# Tuning a minibinder against a Clonostachys SnoaL-like protein

The surface this binder covers on its target, a SnoaL-like domain-containing protein from Clonostachys, includes a hydrophobic helix-and-loop patch, helices bearing charged side chains, and a pocket lined with both aromatic and polar residues. The 71-residue minibinder lays its third helix along the patch and puts its C-terminal tail in the pocket. All structures and binding effects here are computed, not measured.

Target sequence: METTPAKDLEHDMKATTEKFLRAYVEATQQNDPTVFSATLTSDCRRYIGPPSFLAAMGLPEDFSFTNTEYEDLSRKDMAIWTITSASVKNITVDVANRKSAATSEYVGTLSDGSSFSRNLAWFLDFNEDGSKITRIYQLNDTQEAKDFRLKVEALQAQDGA

Starting binder: SKEKRKEKLEELMEQLKKAYKNYYKNPNPGTEKEFQKMIELLKKFARENSDDDDDLEKEVYLFIFRLFMAL

Each mutant is built on the current lead, initially the starting binder.

## 1. Ala70Ser

Binder Ala70 sits in the tail, against target Phe148 and Val152. Computed against the current lead, Ala70Ser is positive for binding and is carried forward.

The serine hydrogen-bonds to target Asp77 and Trp81, and its backbone to Arg118. A small hydroxyl probably satisfies polar groups that a methyl cannot.

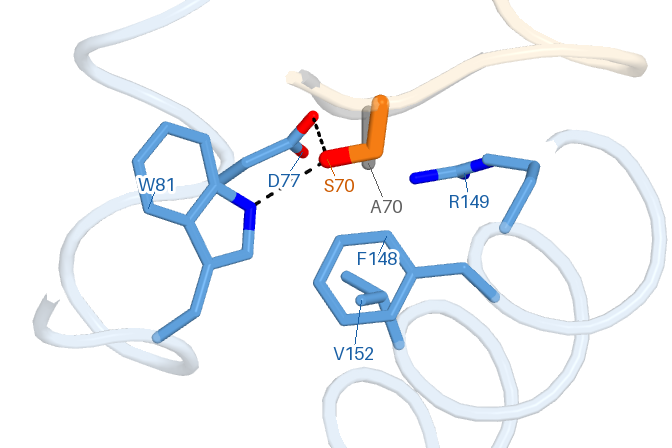
Ala70Ser, with the old side chain gray, the new one orange, and target Asp77, Trp81, Phe148, Arg149 and Val152 blue. The close-ups each come from a single predicted structure, whose polar contacts are dashed; the text counts only contacts that most of the models share.

## 2. Tyr20Val, Phe65Lys, Leu67Glu

Binder Tyr20 rests on target Leu150, and binder Leu67 grazes target Arg149. Binder Phe65, in helix 3, covers the patch: target Ile48, Met57, Leu59, Phe63 and Phe65. Here's what the trio does: it sharply lowers predicted affinity.

No reliable bound arrangement emerges. Putting lysine on a greasy surface is a plausible cause, though it is not tested alone.

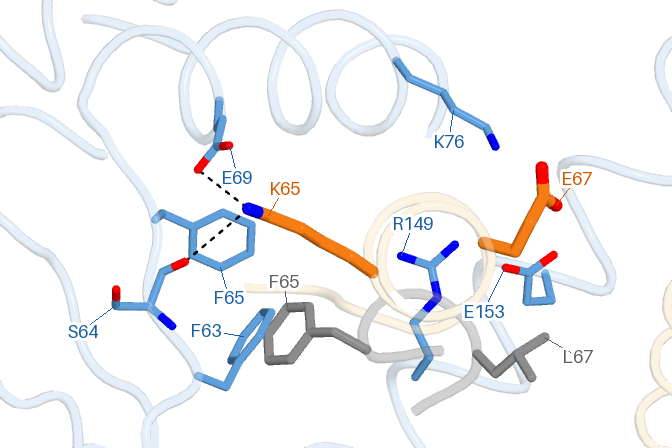
Phe65Lys and Leu67Glu, with target Phe63, Phe65, Glu69 and Arg149.

## 3. Ser70Asp

Binder Ser70 hydrogen-bonds to target Asp77 and Trp81. What Ser70Asp does to modelled binding, relative to the current lead, is reduce it.

Aspartate gains a salt bridge to target Arg149 but loses both side-chain hydrogen bonds. That loss, plus repulsion from target Asp77, likely outweighs the gain.

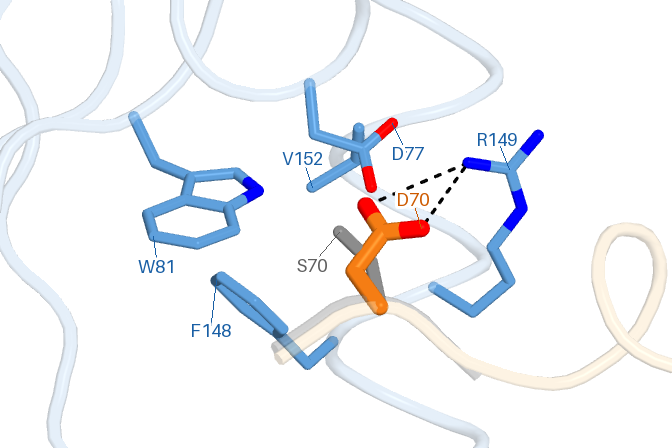
Ser70Asp, with target Asp77, Trp81 and Arg149.

## 4. Lys21Asn, Gln36Met, Phe65Gly

Binder Lys21 brushes target Glu153, binder Gln36 hydrogen-bonds to the target's Ala56 backbone, and binder Phe65 fills the patch. This mutant's predicted affinity is down.

All three replacements make only glancing contact, and binder Arg66 loses its salt bridge. I suspect the glycine, which removes a large hydrophobic ring and tends to destabilize helices.

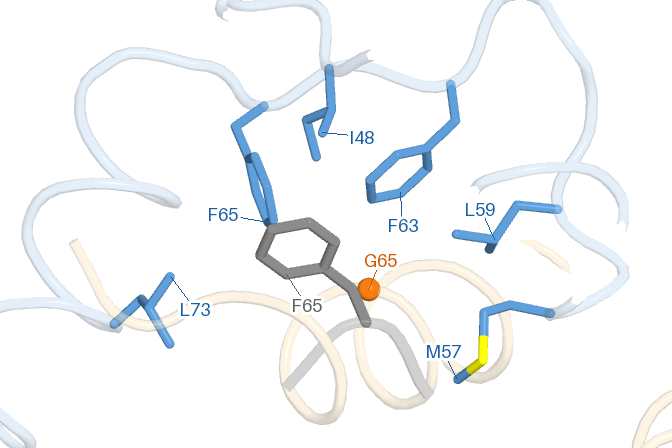
Phe65Gly, with target Ile48, Met57, Leu59, Phe63 and Phe65.

## 5. Lys21Arg, Gln36Leu, Arg66Phe

Binder Lys21 and Gln36 lie by target Glu153 and Ala56. Binder Arg66, in helix 3, salt-bridges target Asp77 and leans on Leu73, Lys76 and Arg149. Computed against the current lead, the set is negative for binding.

Binder Arg21 gains a salt bridge to target Glu153, but position 36 loses contact and position 66 its charge pairing. The new bridge apparently cannot compensate.

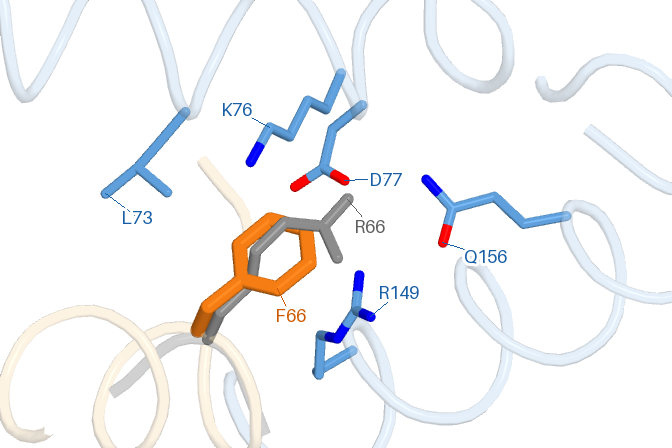
Arg66Phe, with target Leu73, Lys76, Asp77 and Arg149.

## 6. Lys17Leu, Phe65Trp, Phe68Asp

Binder Lys17 skims target Glu153. Binder Phe65 occupies the patch, and Phe68, a turn along, meets target Phe53, Met57 and Lys146. Here's what these mutations do: they greatly lower predicted affinity.

The tryptophan no longer packs against target Met57 or Leu59, the aspartate retains only Met57, and binder Ser70 loses its side-chain hydrogen bonds. Extra bulk and a misplaced charge may together unseat the tail.

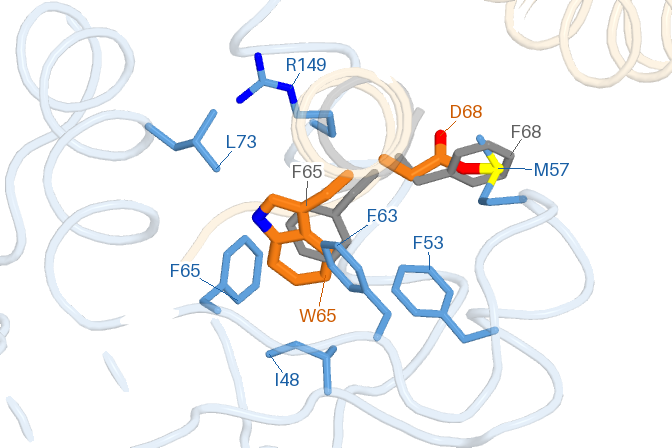
Phe65Trp and Phe68Asp, with target Ile48, Phe53, Met57 and Phe63.

## 7. Arg66Phe

Binder Arg66, the partner of target Asp77, now changes alone. What this does to predicted binding is reduce it.

The ring touches target Leu73 and the backbone bond to target Arg149 survives, but the salt bridge is gone. A positive charge seems worthwhile here despite the target's nearby Lys76 and Arg149.

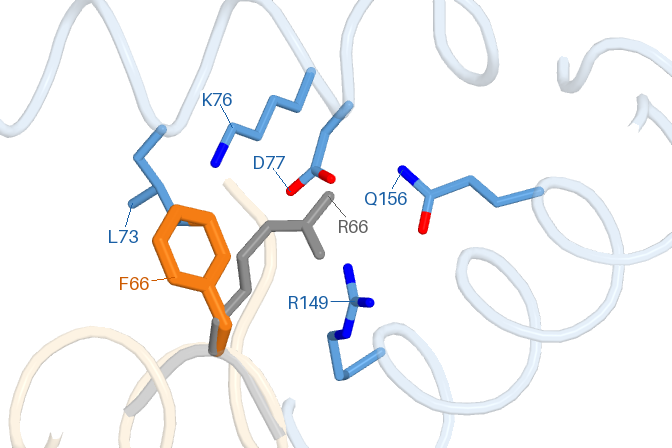
Arg66Phe, with target Leu73, Asp77, Arg149 and Gln156.

## 8. Tyr61Asn, Leu67Tyr, Met69Leu

Binder Tyr61 lies on the target loop at Leu59, Pro60 and Phe63, and binder Leu67 grazes target Arg149. In the tail, Met69 contacts target Ile48, Phe53 and Asn140. The affinity prediction points down.

Asparagine gives up target Pro60, leucine gives up target Asn140, and tyrosine adds little. Binder Arg66 also loses its salt bridge, so several losses may be accumulating.

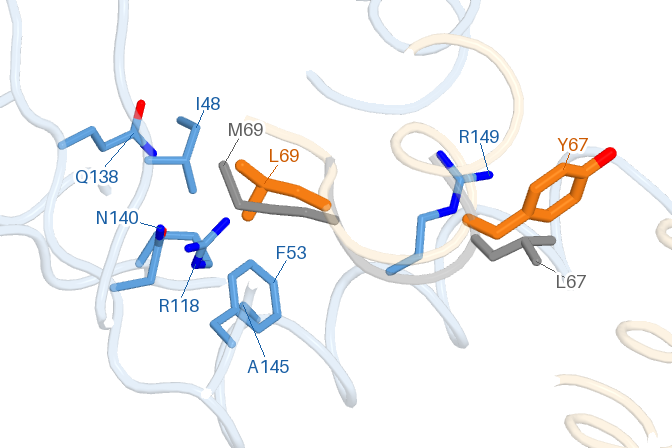
Met69Leu and Leu67Tyr, with target Ile48, Phe53, Asn140 and Arg149.

## 9. Tyr61Lys, Leu67Tyr, Phe68Val

Binder Tyr61 covers the target loop, binder Leu67 hardly engages, and binder Phe68 meets target Phe53, Met57 and Lys146. Against the current lead, the computed result is negative for binding.

The binder shifts: the lysine pairs with target Glu69, the tyrosine hydrogen-bonds to target Glu153, and the valine settles into the patch. These new contacts apparently do not replace the original packing.

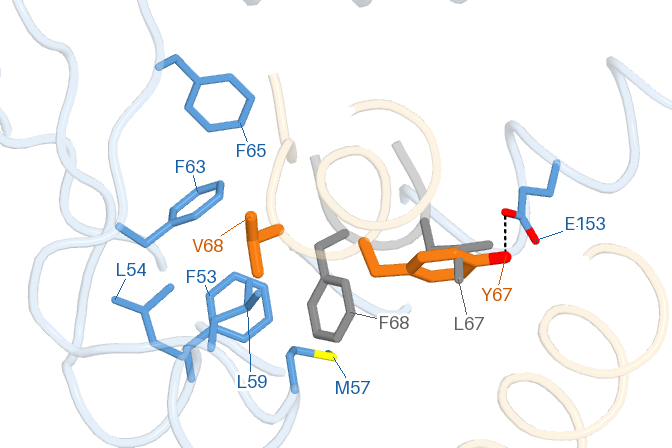
Phe68Val and Leu67Tyr, with the old binder overlaid on the new pose, beside target Phe53, Met57, Phe63 and Glu153.

## 10. Gln36Arg, Phe65Tyr, Arg66Lys

Binder Gln36, Phe65 and Arg66 engage the target's Ala56 backbone, patch and Asp77, respectively. Here's what the swaps do: they leave predicted affinity about unchanged.

Each replacement preserves that role, which probably explains the tolerance. Unlike phenylalanine, lysine at 66 keeps the salt bridge.

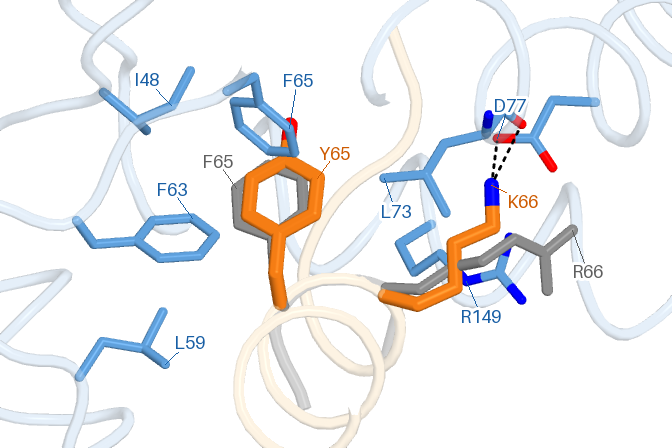
Phe65Tyr and Arg66Lys, with target Phe63, Phe65, Leu73 and Asp77.

## 11. Leu62Glu, Met69Phe, Leu71Glu

Binder Leu62 touches target Phe63, Phe65 and Glu69, and binder Met69 touches target Ile48, Phe53 and Asn140. The binder's terminal Leu71 nestles among target Tyr24, Trp81, Ile83, Arg118 and Phe148. Predicted affinity is far down.

The model finds no trustworthy pose. Two carboxylates in largely hydrophobic sites could be costly, as could a rigid ring at 69.

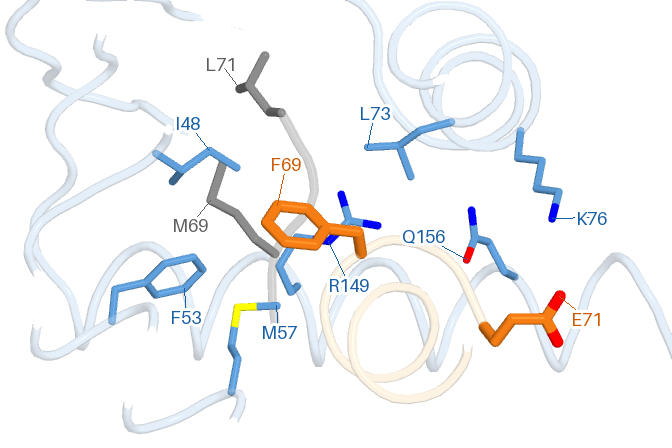
Met69Phe and Leu71Glu, with target Ile48, Phe53, Leu73 and Arg149.

## 12. Phe65Tyr

Binder Phe65, central to the patch, changes alone. Computed against the current lead, Phe65Tyr is flat for binding.

Tyrosine keeps the same partners and adds target Leu73, while binder Met69 loses target Ile48. The shared ring seems to do the work.

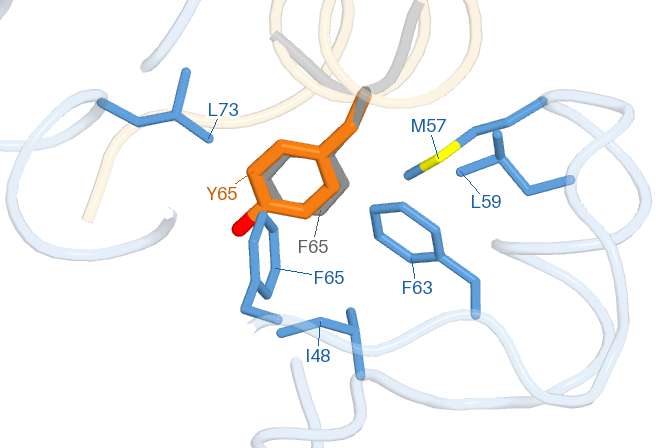
Phe65Tyr, with target Ile48, Met57, Phe63, Phe65 and Leu73.

## 13. Glu3Ala, Tyr24Glu, Tyr61Leu

Binder Glu3 has no stable target contact, binder Tyr24 rests on target Leu150, and binder Tyr61 covers the loop. Here's what this mutant does: it keeps modelled affinity roughly level.

The glutamate only brushes target Leu150, while the leucine retains target Leu59, Pro60 and Phe63. Position 61 appears to need hydrophobic bulk more than aromaticity.

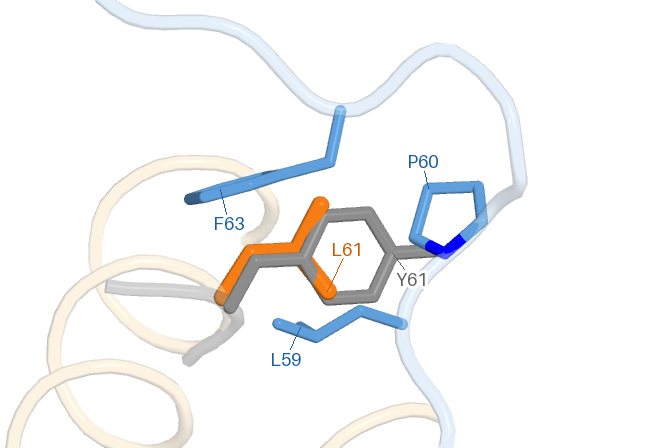
Tyr61Leu, with target Leu59, Pro60 and Phe63.

## 14. Phe65Trp, Arg66Phe, Phe68Leu

Binder Phe65 and Phe68 grip the patch, while binder Arg66 pairs with target Asp77. What this variant does to expected binding is reduce it.

The tryptophan loses target Leu59, the leucine holds only target Met57, and the salt bridge disappears. Arg66Phe is unfavorable alone, so the others' share is unclear.

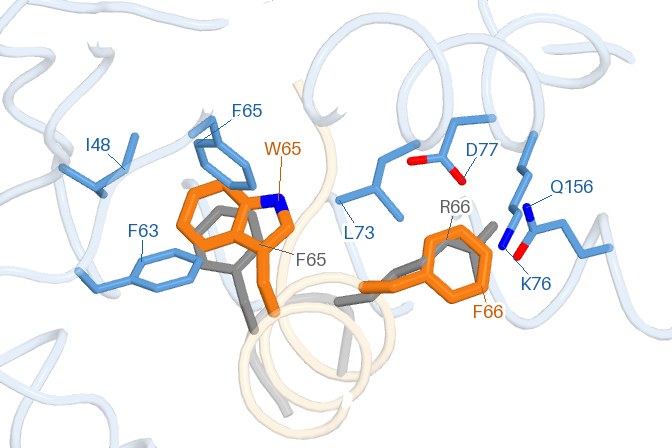
Phe65Trp and Arg66Phe, with target Ile48, Phe63, Leu73 and Asp77.

## 15. Ile39Arg, Phe65Tyr, Leu71Met

Binder Ile39, in helix 2, touches target Met57, while binder Phe65 and Leu71 fill the patch and pocket. Predicted affinity is up by a large margin, making this the current lead.

The arginine hydrogen-bonds to the target backbone at Ala56 and Met57, the tyrosine adds target Leu73, and binder Arg66 gains a hydrogen bond to target Gln156. Methionine keeps leucine's partners, perhaps fitting them more flexibly. Since Phe65Tyr alone is flat, the gain probably involves one or both of the other mutations.

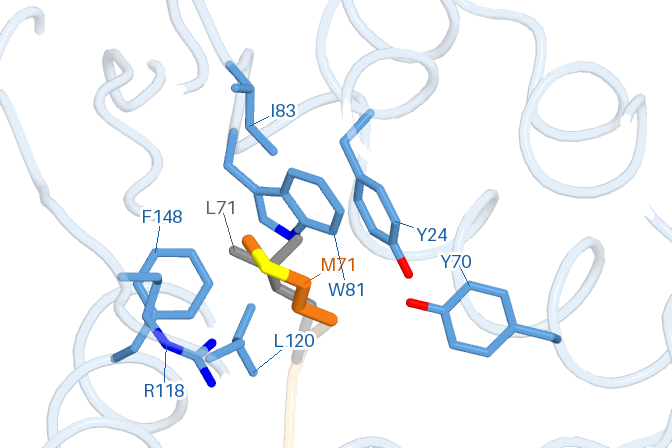
Leu71Met, with target Tyr24, Trp81, Ile83, Arg118 and Phe148.

## 16. Lys21Leu, Arg39Asn, Met69Asn

Binder Lys21 now lacks a steady partner, binder Arg39 bonds to target Ala56 and Met57, and binder Met69 contacts target Phe53, Met57, Asn140 and Ala145. Computed against the current lead, the set is positive for binding, and all three are kept.

Binder Asn69 hydrogen-bonds to target Arg118 and Asn140. Binder Asn39 retains the bond to target Met57, and the leucine grazes target Leu150. Satisfying the pocket's polar groups is an attractive explanation, but no mutant isolates it.

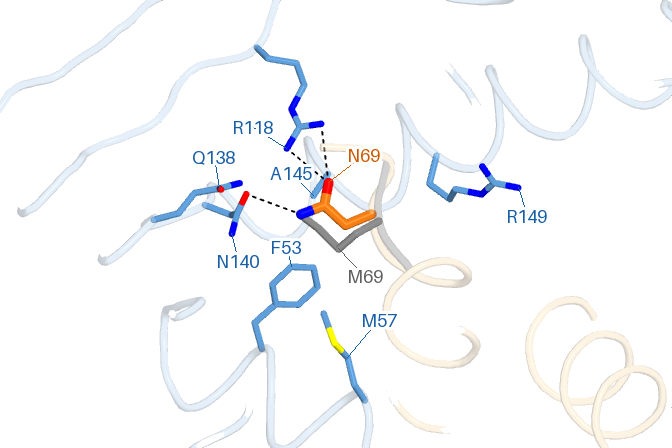
Met69Asn, with target Phe53, Arg118, Asn140 and Ala145.

## 17. Tyr23His, Leu41Lys, Lys58Gln

Binder Tyr23 and Leu41 make no lasting target contact. Binder Lys58 salt-bridges target Glu69 and bonds to the target's Ser64 backbone, near Arg45. Here's what the mutations do: they leave predicted affinity about the same.

Glutamine hydrogen-bonds to both partners, and the other replacements stay unengaged. Relief from target Arg45's like charge may offset the lost bridge.

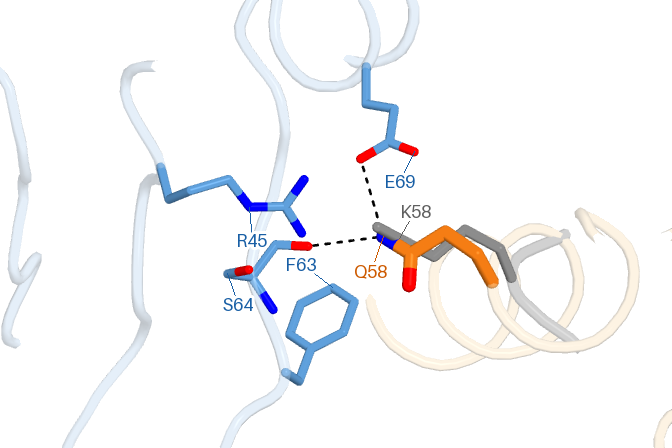
Lys58Gln, with target Arg45, Phe63, Ser64 and Glu69.

## 18. Lys2Glu, Glu14Lys, Asp53Glu

Binder Lys2 and Glu14, in helix 1, and Asp53, in a loop, have no consistent target contacts. What this mutant does to predicted binding is essentially nothing.

The replacements also stay off the interface, which likely explains the result.

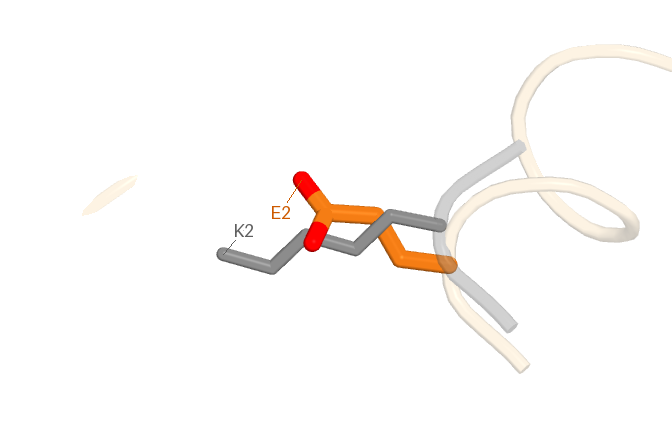
Lys2Glu, with no target residue close enough to draw.

## What this target wants from a binder

The best design is mutant 16, predicted to bind far better than the start, with a confidently modelled interface. It carries Lys21Leu, Ile39Asn, Phe65Tyr, Met69Asn, Ala70Ser and Leu71Met.

Final binder: SKEKRKEKLEELMEQLKKAYLNYYKNPNPGTEKEFQKMNELLKKFARENSDDDDDLEKEVYLFIYRLFNSM

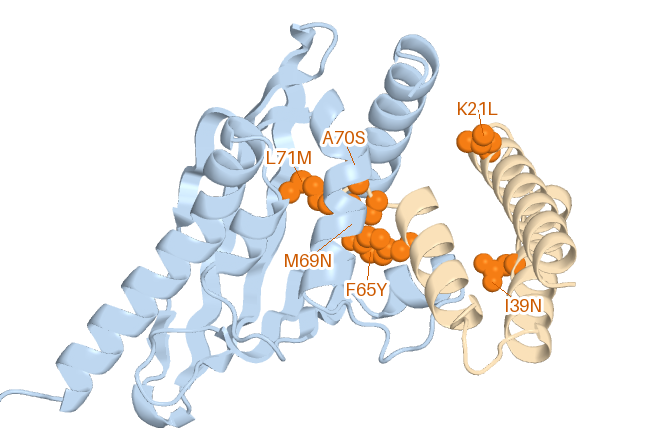
The final complex, with the target pale blue, the binder pale orange, and side chains that differ from the start as orange spheres.

The predictions favor a hydrophobic face on binder helix 3: tyrosine or leucine at 61, leucine at 62, isoleucine at 64, phenylalanine or tyrosine at 65, and phenylalanine at 68. Beside it, they favor arginine or lysine at 66 to pair with target Asp77. From helix 2, arginine or asparagine at 39 can reach the target backbone at Met57.

In the tail, they favor serine at 70 for target Asp77 and Trp81, asparagine at 69 for target Arg118 and Asn140, and methionine or leucine at 71 for the pocket's aromatic residues.

The clearest things to avoid are aspartate at binder position 70 and phenylalanine at 66, each predicted to weaken binding alone. Charges at 61, 62, 65, 68 or 71, glycine or tryptophan at 65, and smaller side chains at 68 also look unfavorable, though that evidence comes only from combined mutations.